# Nanobody design against Unc-45 myosin chaperone A

The target is rodent Unc-45 myosin chaperone A, possibly just one domain of it: MTASSAEQLRKEGNELFKCGDYEGALTAYTQALDLGATPQDRAVLHRNRAACHLKLEEYEKAETEASKAVLTLETGVPSPTSV

The starting nanobody, numbered sequentially like the target, is: QVQLQESGGGLVQAGGSLRLSCAASGGVKFIYRMAWFRQAPGKAREFAAGIRWGDGGTDYEDSVKGRFTISRDNAKNTMYLQMNSLKPEDTAVYYCAAQVFVGDNEIPEPDDFEYWGKGTQVTVSS

Folding the sequences together gives this model.
Amino acid sequence: MTASSAEQLRKEGNELFKCGDYEGALTAYTQALDLGATPQDRAVLHRNRAACHLKLEEYEKAETEASKAVLTLETGVPSPTSV
Amino acid sequence: QVQLQESGGGLVQAGGSLRLSCAASGGVKFIYRMAWFRQAPGKAREFAAGIRWGDGGTDYEDSVKGRFTISRDNAKNTMYLQMNSLKPEDTAVYYCAAQVFVGDNEIPEPDDFEYWGKGTQVTVSS
């Protein structure tokens, strides 16, 4: 296992996004979220999911994901796991 | 869609100061980072300063550190660039830019930014 499975999934999502596979990118970002990223990392994942939804012209879903990114930073939930 | 409007450019003598503003509207919730890029005559557009919209973290290109200060007013959705101790080599068109998608680049590049203003001219005479 490389340094971070969540980070690896985020990078896979970014690669899929650059290739125009927005649904594949969404799947990768969701898997990264399921692994329990830090609030800062989760905010980035939600923001990139919003970008995917914008590309797919799914504007309500994009708005929802952007709101989750903001809420994640404001509440700090879940707290980062120390090493 | 995010729309960006710059203002505050102009002509100033070396050693002087200017303050640039960039008002953002539409889709502001989606913005991850805003930045100022500049393009001198005959050169590529280059990063000058950026600010993360969520936590206010700032970054500066080395040649402007200590002279330029980027800031924001979240209530107005406006970013500012205070430019002090201006030099003739700061002469450029300054562009406001907004980034939604967070890629892997550590140093901001023009391709990281999806939305751009029309630019405002800054001319520093000696």

All structures and binding outcomes here are computed, and none has been checked by experiment.

## 1. Position 32

The first candidate changes Y to F at position 32, in CDR1, where the tyrosine rests against target R47. It underperforms the starting design in silico. F32 still meets R47, but CDR3 contacts shift: binder F101 leaves target A51, V100 reaches L54, and E114 reaches F17 and K55. The missing hydroxyl may affect how the loops settle, and Y32 stays.

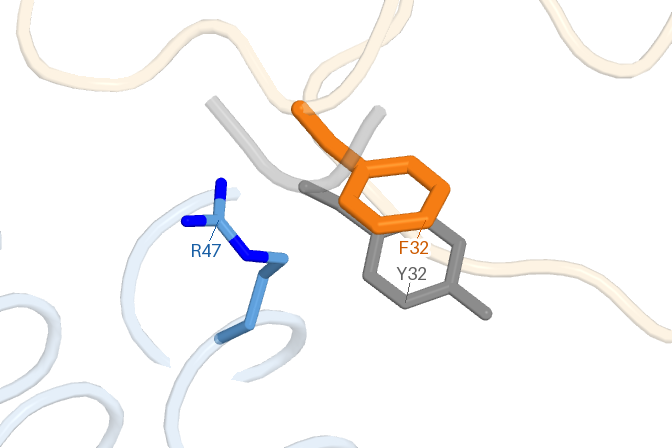
Y to F at position 32 beside R47, with the old side chain gray, the new one orange and target residues blue. Dashes in these pictures mark polar contacts in a single prediction; the text counts only contacts that most of the models share.

## 2. Positions 29, 103 and 104

This candidate combines K to D at position 29, G to T at 103 and D to G at 104. In CDR1, K29 touches target R47, E63, A66 and S67, forming a salt bridge with E63. In CDR3, G103 grazes target R10 and N14, while D104 salt-bridges R10 and hydrogen-bonds to N14.

Computed binding goes down sharply, and no reliable complex emerges. Removing salt bridges from both loops could be responsible, but the changes cannot be separated.

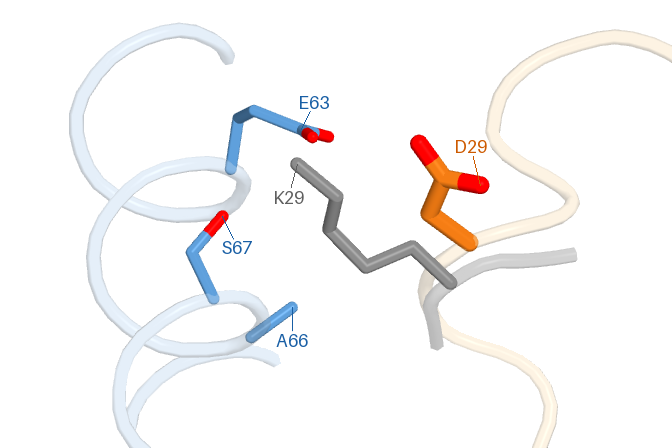
K to D at position 29, near target E63, A66 and S67.

## 3. Position 104

Next is D to S at position 104 alone, replacing the partner of target R10 and N14. The change is predicted to be harmful. Serine keeps the hydrogen bond to N14 but cannot form the salt bridge, which suggests the charge pairing with R10 matters.

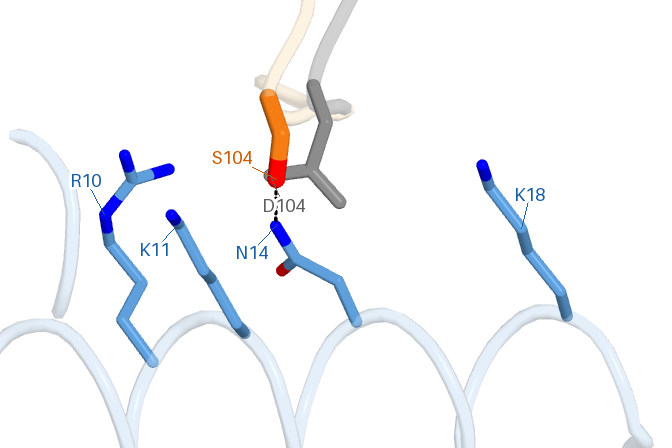
D to S at position 104, with target R10, K11, N14 and K18.

## 4. Positions 30, 101 and 104

The changes are F to W at position 30, F to S at 101 and D to P at 104. F30 lies against target A50, L54, A62, E63 and A66, with a backbone hydrogen bond to R47. F101 covers target N14, F17, N48 and A51, and D104 holds R10 and N14.

The result is a large predicted loss, with no dependable binding geometry. Crowding at 30, the missing ring at 101 and the missing charge at 104 are all plausible causes.

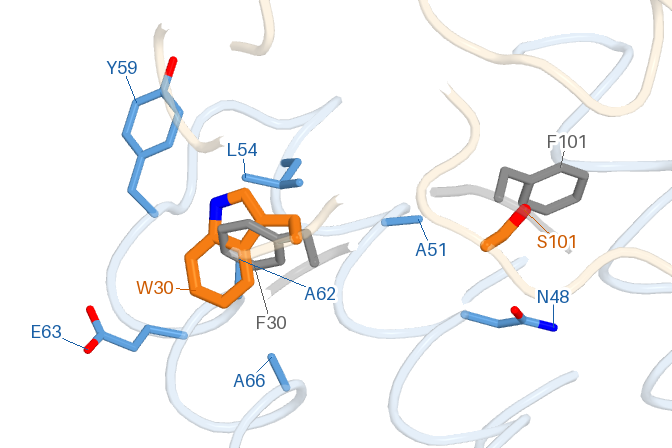
F to W at position 30 and F to S at 101, among target N48, A51, L54, Y59, A62, E63 and A66.

## 5. Position 31

Here CDR1 takes I to P at position 31, whose backbone hydrogen-bonds to target R47. Computed binding goes down. That bond survives, but neighboring F30 slips off target A50, L54 and A62 and meets V70, while binder Y115 reaches L54. Proline's restricted backbone probably reshapes the loop.

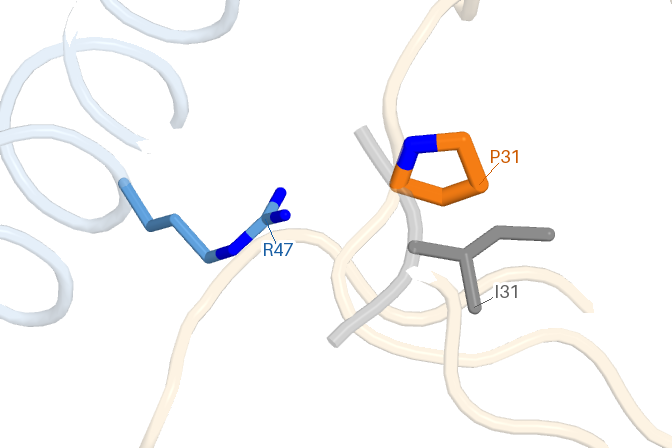
I to P at position 31, beside target R47.

## 6. Position 104

This candidate tries D to F at position 104, putting a ring where the carboxylate meets target R10 and N14. It underperforms in silico, and its placement on the target is uncertain. Phenylalanine can replace neither polar interaction, a likely drawback on this charged patch.

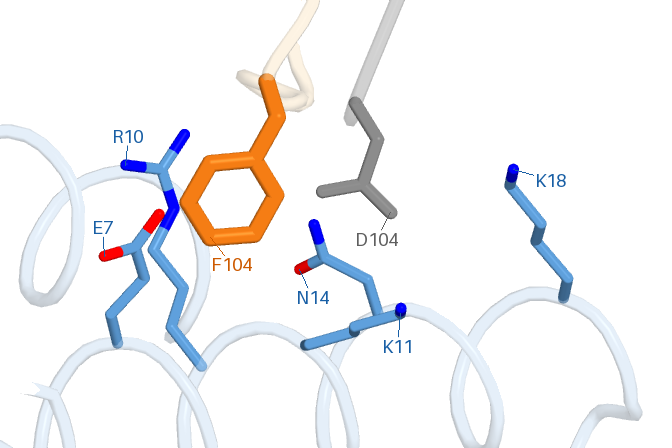
D to F at position 104, with target E7, R10, K11, N14 and K18.

## 7. Positions 29, 30 and 114

K to D at position 29 comes with F to L at 30 and E to A at 114. K29 salt-bridges target E63, F30 spans the patch from A50 to A66, and E114 in CDR3 has no lasting target contact.

The combination is a predicted gain and becomes the best design so far. D29 gives up the salt bridge and lies against target A66 and V70. L30 keeps A62, E63 and A66, and both residues retain backbone bonds to R47. Target L54, no longer touched by residue 30, now meets binder V100 and Y115, while A114 stays off the interface. Smaller CDR1 side chains may let CDR3 settle closer, though no single change can be credited.

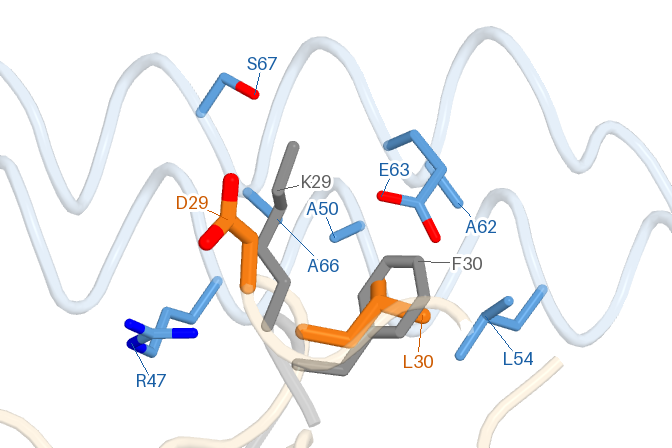
F to L at position 30 and K to D at 29, with target R47, A50, L54, A62, E63, A66 and S67.

## 8. Position 104

D to E at position 104 lengthens the acid paired with target R10 and N14. Against the new best design, this is a predicted loss. E104 leaves both partners and leans on target K11, so the site seems to need aspartate's reach as well as its charge.

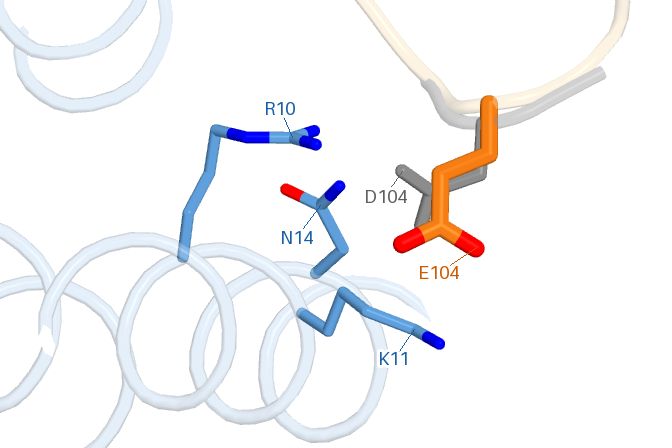
D to E at position 104, with target R10, K11 and N14.

## 9. Position 29

D to G at position 29 removes the side chain touching target A66 and V70, on a residue whose backbone bonds to R47. Computed binding goes down. Glycine only brushes R47 and A66, perhaps because a more flexible loop holds the backbone bond poorly.

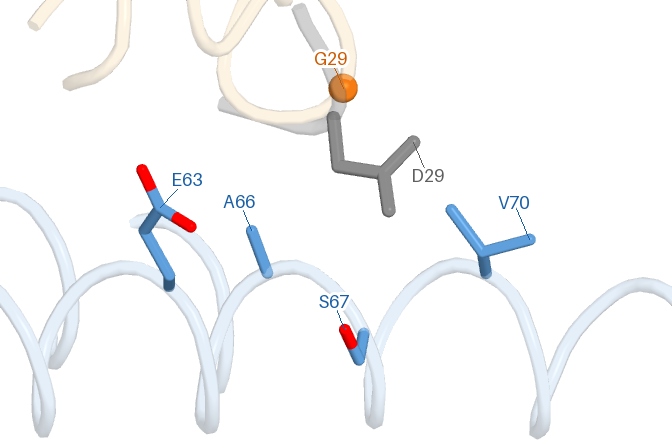
D to G at position 29, near target E63, A66, S67 and V70.

## 10. Position 29

D to L at position 29 puts a nonpolar side chain in place of the acid beside target A66 and V70. The swap is predicted to be harmless, with no clear benefit, so D29 stays. Leucine loses that packing but keeps the backbone bond to R47. Taken with glycine, this suggests the bond matters more than the charge.

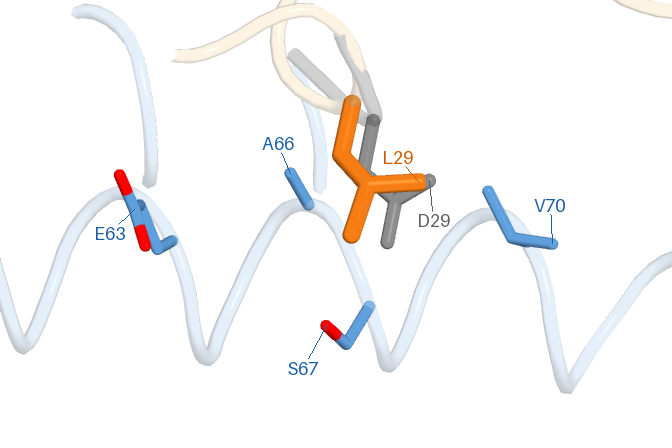
D to L at position 29, near target E63, A66, S67 and V70.

## 11. Position 101

F to Y at position 101 adds a hydroxyl to the ring nestled among target N14, F17, K18, N48 and A51. The candidate underperforms badly in silico. Tyrosine gains a hydrogen bond to N14 and keeps most of the packing, though it loses K18. A snug site may accommodate the hydroxyl poorly, but the contacts hardly explain so large a drop.

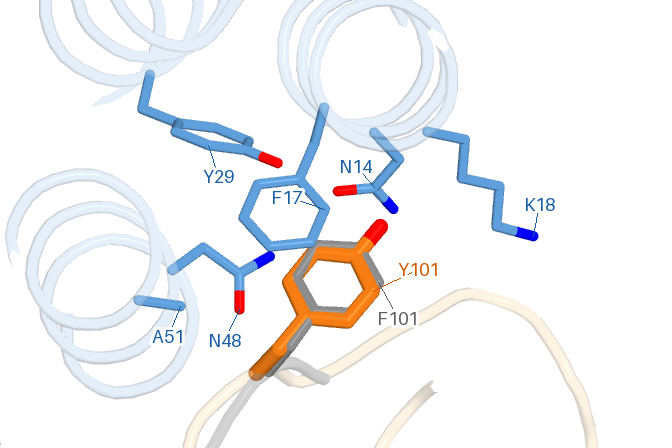
F to Y at position 101, among target N14, F17, K18, Y29, N48 and A51.

## 12. Position 100

The change is V to K at position 100, where valine sits against target A51 and L54. Computed binding goes down steeply, leaving no trustworthy model of the complex. A long, charged side chain probably suits this nonpolar spot poorly, especially with target R47 nearby.

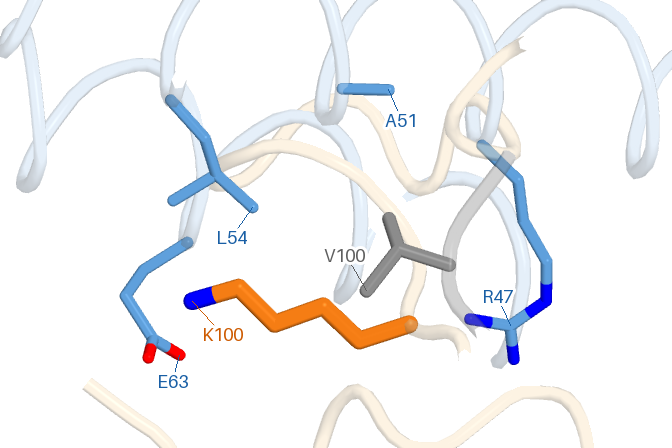
V to K at position 100, overlaid on the earlier design's pose with target R47, A51, L54 and E63.

## 13. Position 109

E to D at position 109 shortens a CDR3 residue that has no stable target contact. This is predicted to be helpful, and the candidate becomes the best design so far. D109 forms a salt bridge with target K18, likely because the shorter side chain holds its charge in a better position.

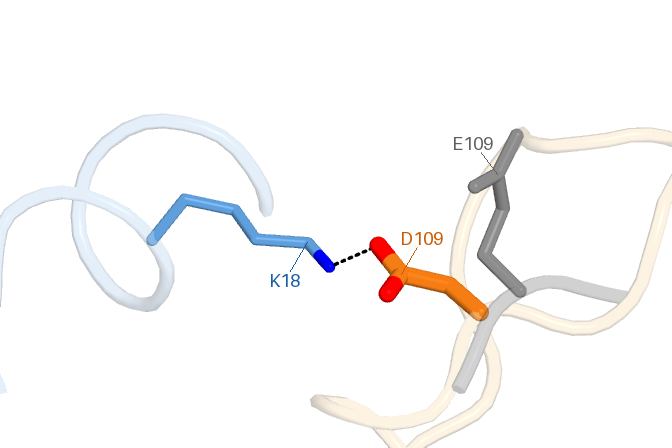
E to D at position 109, beside target K18.

## 14. Position 106

The same swap, E to D, is made at position 106, another CDR3 residue without a consistent partner. Computed binding is essentially unchanged, and E106 stays. D106 finds no partner either, so shortening an acid appears to help only where it creates a contact.

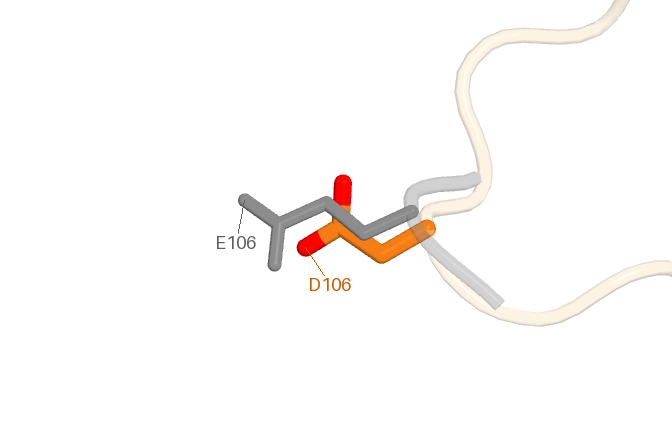
E to D at position 106, with no target residue close enough to show.

## 15. Positions 30, 31 and 115

This candidate has L to V at position 30, I to N at 31 and Y to W at 115. L30 touches target A62, E63 and A66 and bonds to R47 through its backbone. I31 now only skims R47, and Y115 in CDR3 rests on target L54.

Together they are predicted to be very harmful, and no convincing bound arrangement remains. Packing may suffer in both loops, but this candidate cannot show which change is responsible.

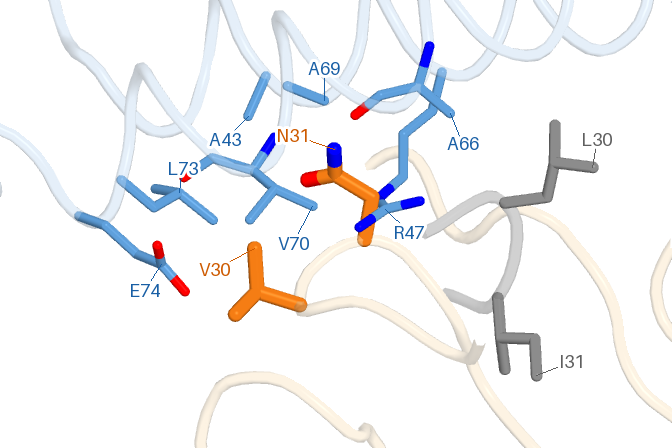
L to V at position 30 and I to N at 31, overlaid on the earlier design's pose with target A43, R47, A66, A69, V70, L73 and E74.

## 16. Position 112

D to G at position 112 removes a CDR3 side chain that, like D109, salt-bridges target K18. A large predicted loss follows, with the binder's position left unresolved. D109 apparently cannot compensate, and glycine may also loosen the loop.

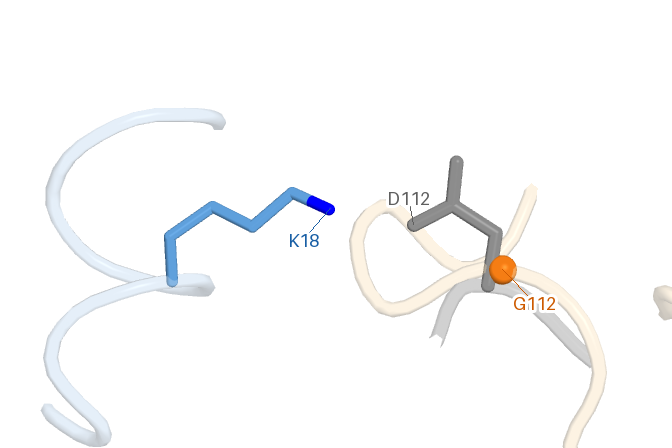
D to G at position 112, overlaid on the earlier design's pose beside target K18.

## 17. Position 28

V to I at position 28 enlarges a CDR1 residue with no regular target contact. The candidate outperforms the best design so far in silico and replaces it. I28 also stays off the target, but its neighbor D29 now packs against target S67. The benefit is probably indirect, through the loop's positioning.

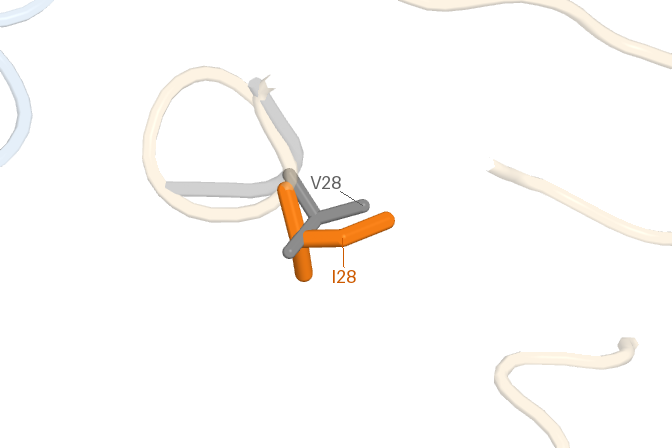
V to I at position 28, with no target residue close enough to show.

## 18. Position 101

F to L at position 101 trades the ring touching target N14, F17, K18, N48 and A51 for a smaller hydrophobic group. Computed binding goes down markedly. Leucine keeps F17, N48 and A51 but misses N14 and K18, and the binder's framework residue Q1 loses a backbone bond to target E63. Since tyrosine also fares poorly, the site seems to favor phenylalanine's particular size and nonpolar ring.

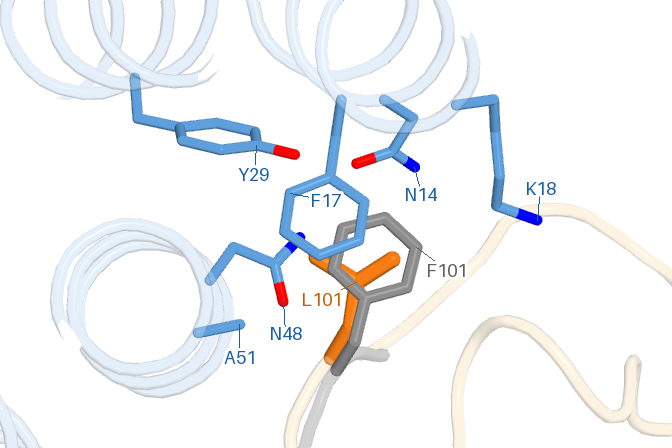
F to L at position 101, among target N14, F17, K18, Y29, N48 and A51.

## 19. Position 30

L to V at position 30 is now made alone, shortening the side chain against target A62, E63 and A66. It is predicted to be very harmful. Valine reaches only A66, and binder D29 loses its hydrogen bonds to R47 and S67 and its packing on A66. Leucine's reach likely seats this whole stretch of CDR1, and the change could by itself account for the poor showing of candidate 15.

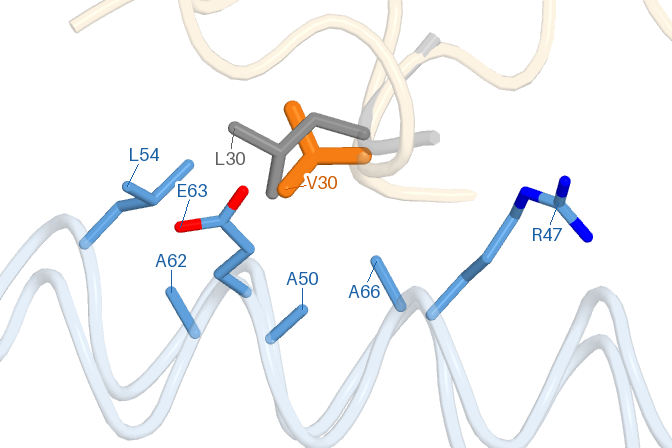
L to V at position 30, with target R47, A50, L54, A62, E63 and A66.

## The resulting design and what the target favors

The best design overall is candidate 17: QVQLQESGGGLVQAGGSLRLSCAASGGIDLIYRMAWFRQAPGKAREFAAGIRWGDGGTDYEDSVKGRFTISRDNAKNTMYLQMNSLKPEDTAVYYCAAQVFVGDNEIPDPDDFAYWGKGTQVTVSS

It carries V to I at position 28, K to D at 29, F to L at 30, E to D at 109 and E to A at 114. It far outperforms the starting design in silico, with a confidently modelled interface.

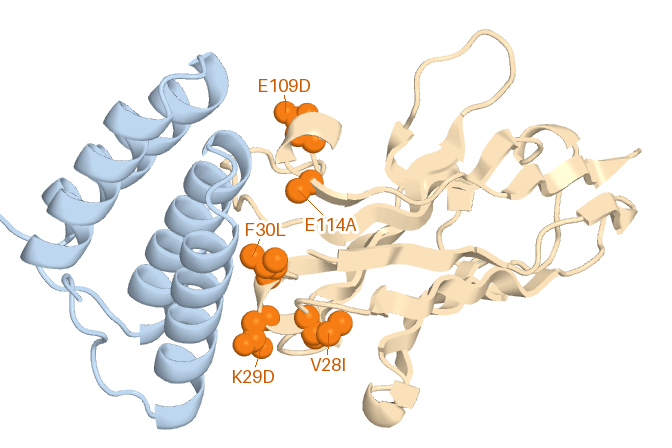
The final complex, with the target pale blue, the binder pale orange and side chains that differ from the start as orange spheres.

The predictions favor a nonpolar center in CDR3: F101 against target F17 and its neighbors, and V100 on A51 and L54. Binder V102 adds a backbone bond to target N48, and Y115 also covers L54. Around this center, the target's basic residues favor aspartates, with D104 pairing with R10, and D109 and D112 with K18.

In CDR1, the predictions favor leucine's reach at position 30 toward target A62, E63 and A66, tyrosine at 32 against R47, and isoleucine at 28 as likely loop support. Position 29 accepts aspartate or leucine, both of which keep the backbone bond to R47.

The changes to avoid, by these predictions, are glycine at 29 or 112, valine at 30, proline at 31, phenylalanine at 32, lysine at 100, tyrosine or leucine at 101, and any of the tested replacements for aspartate at 104.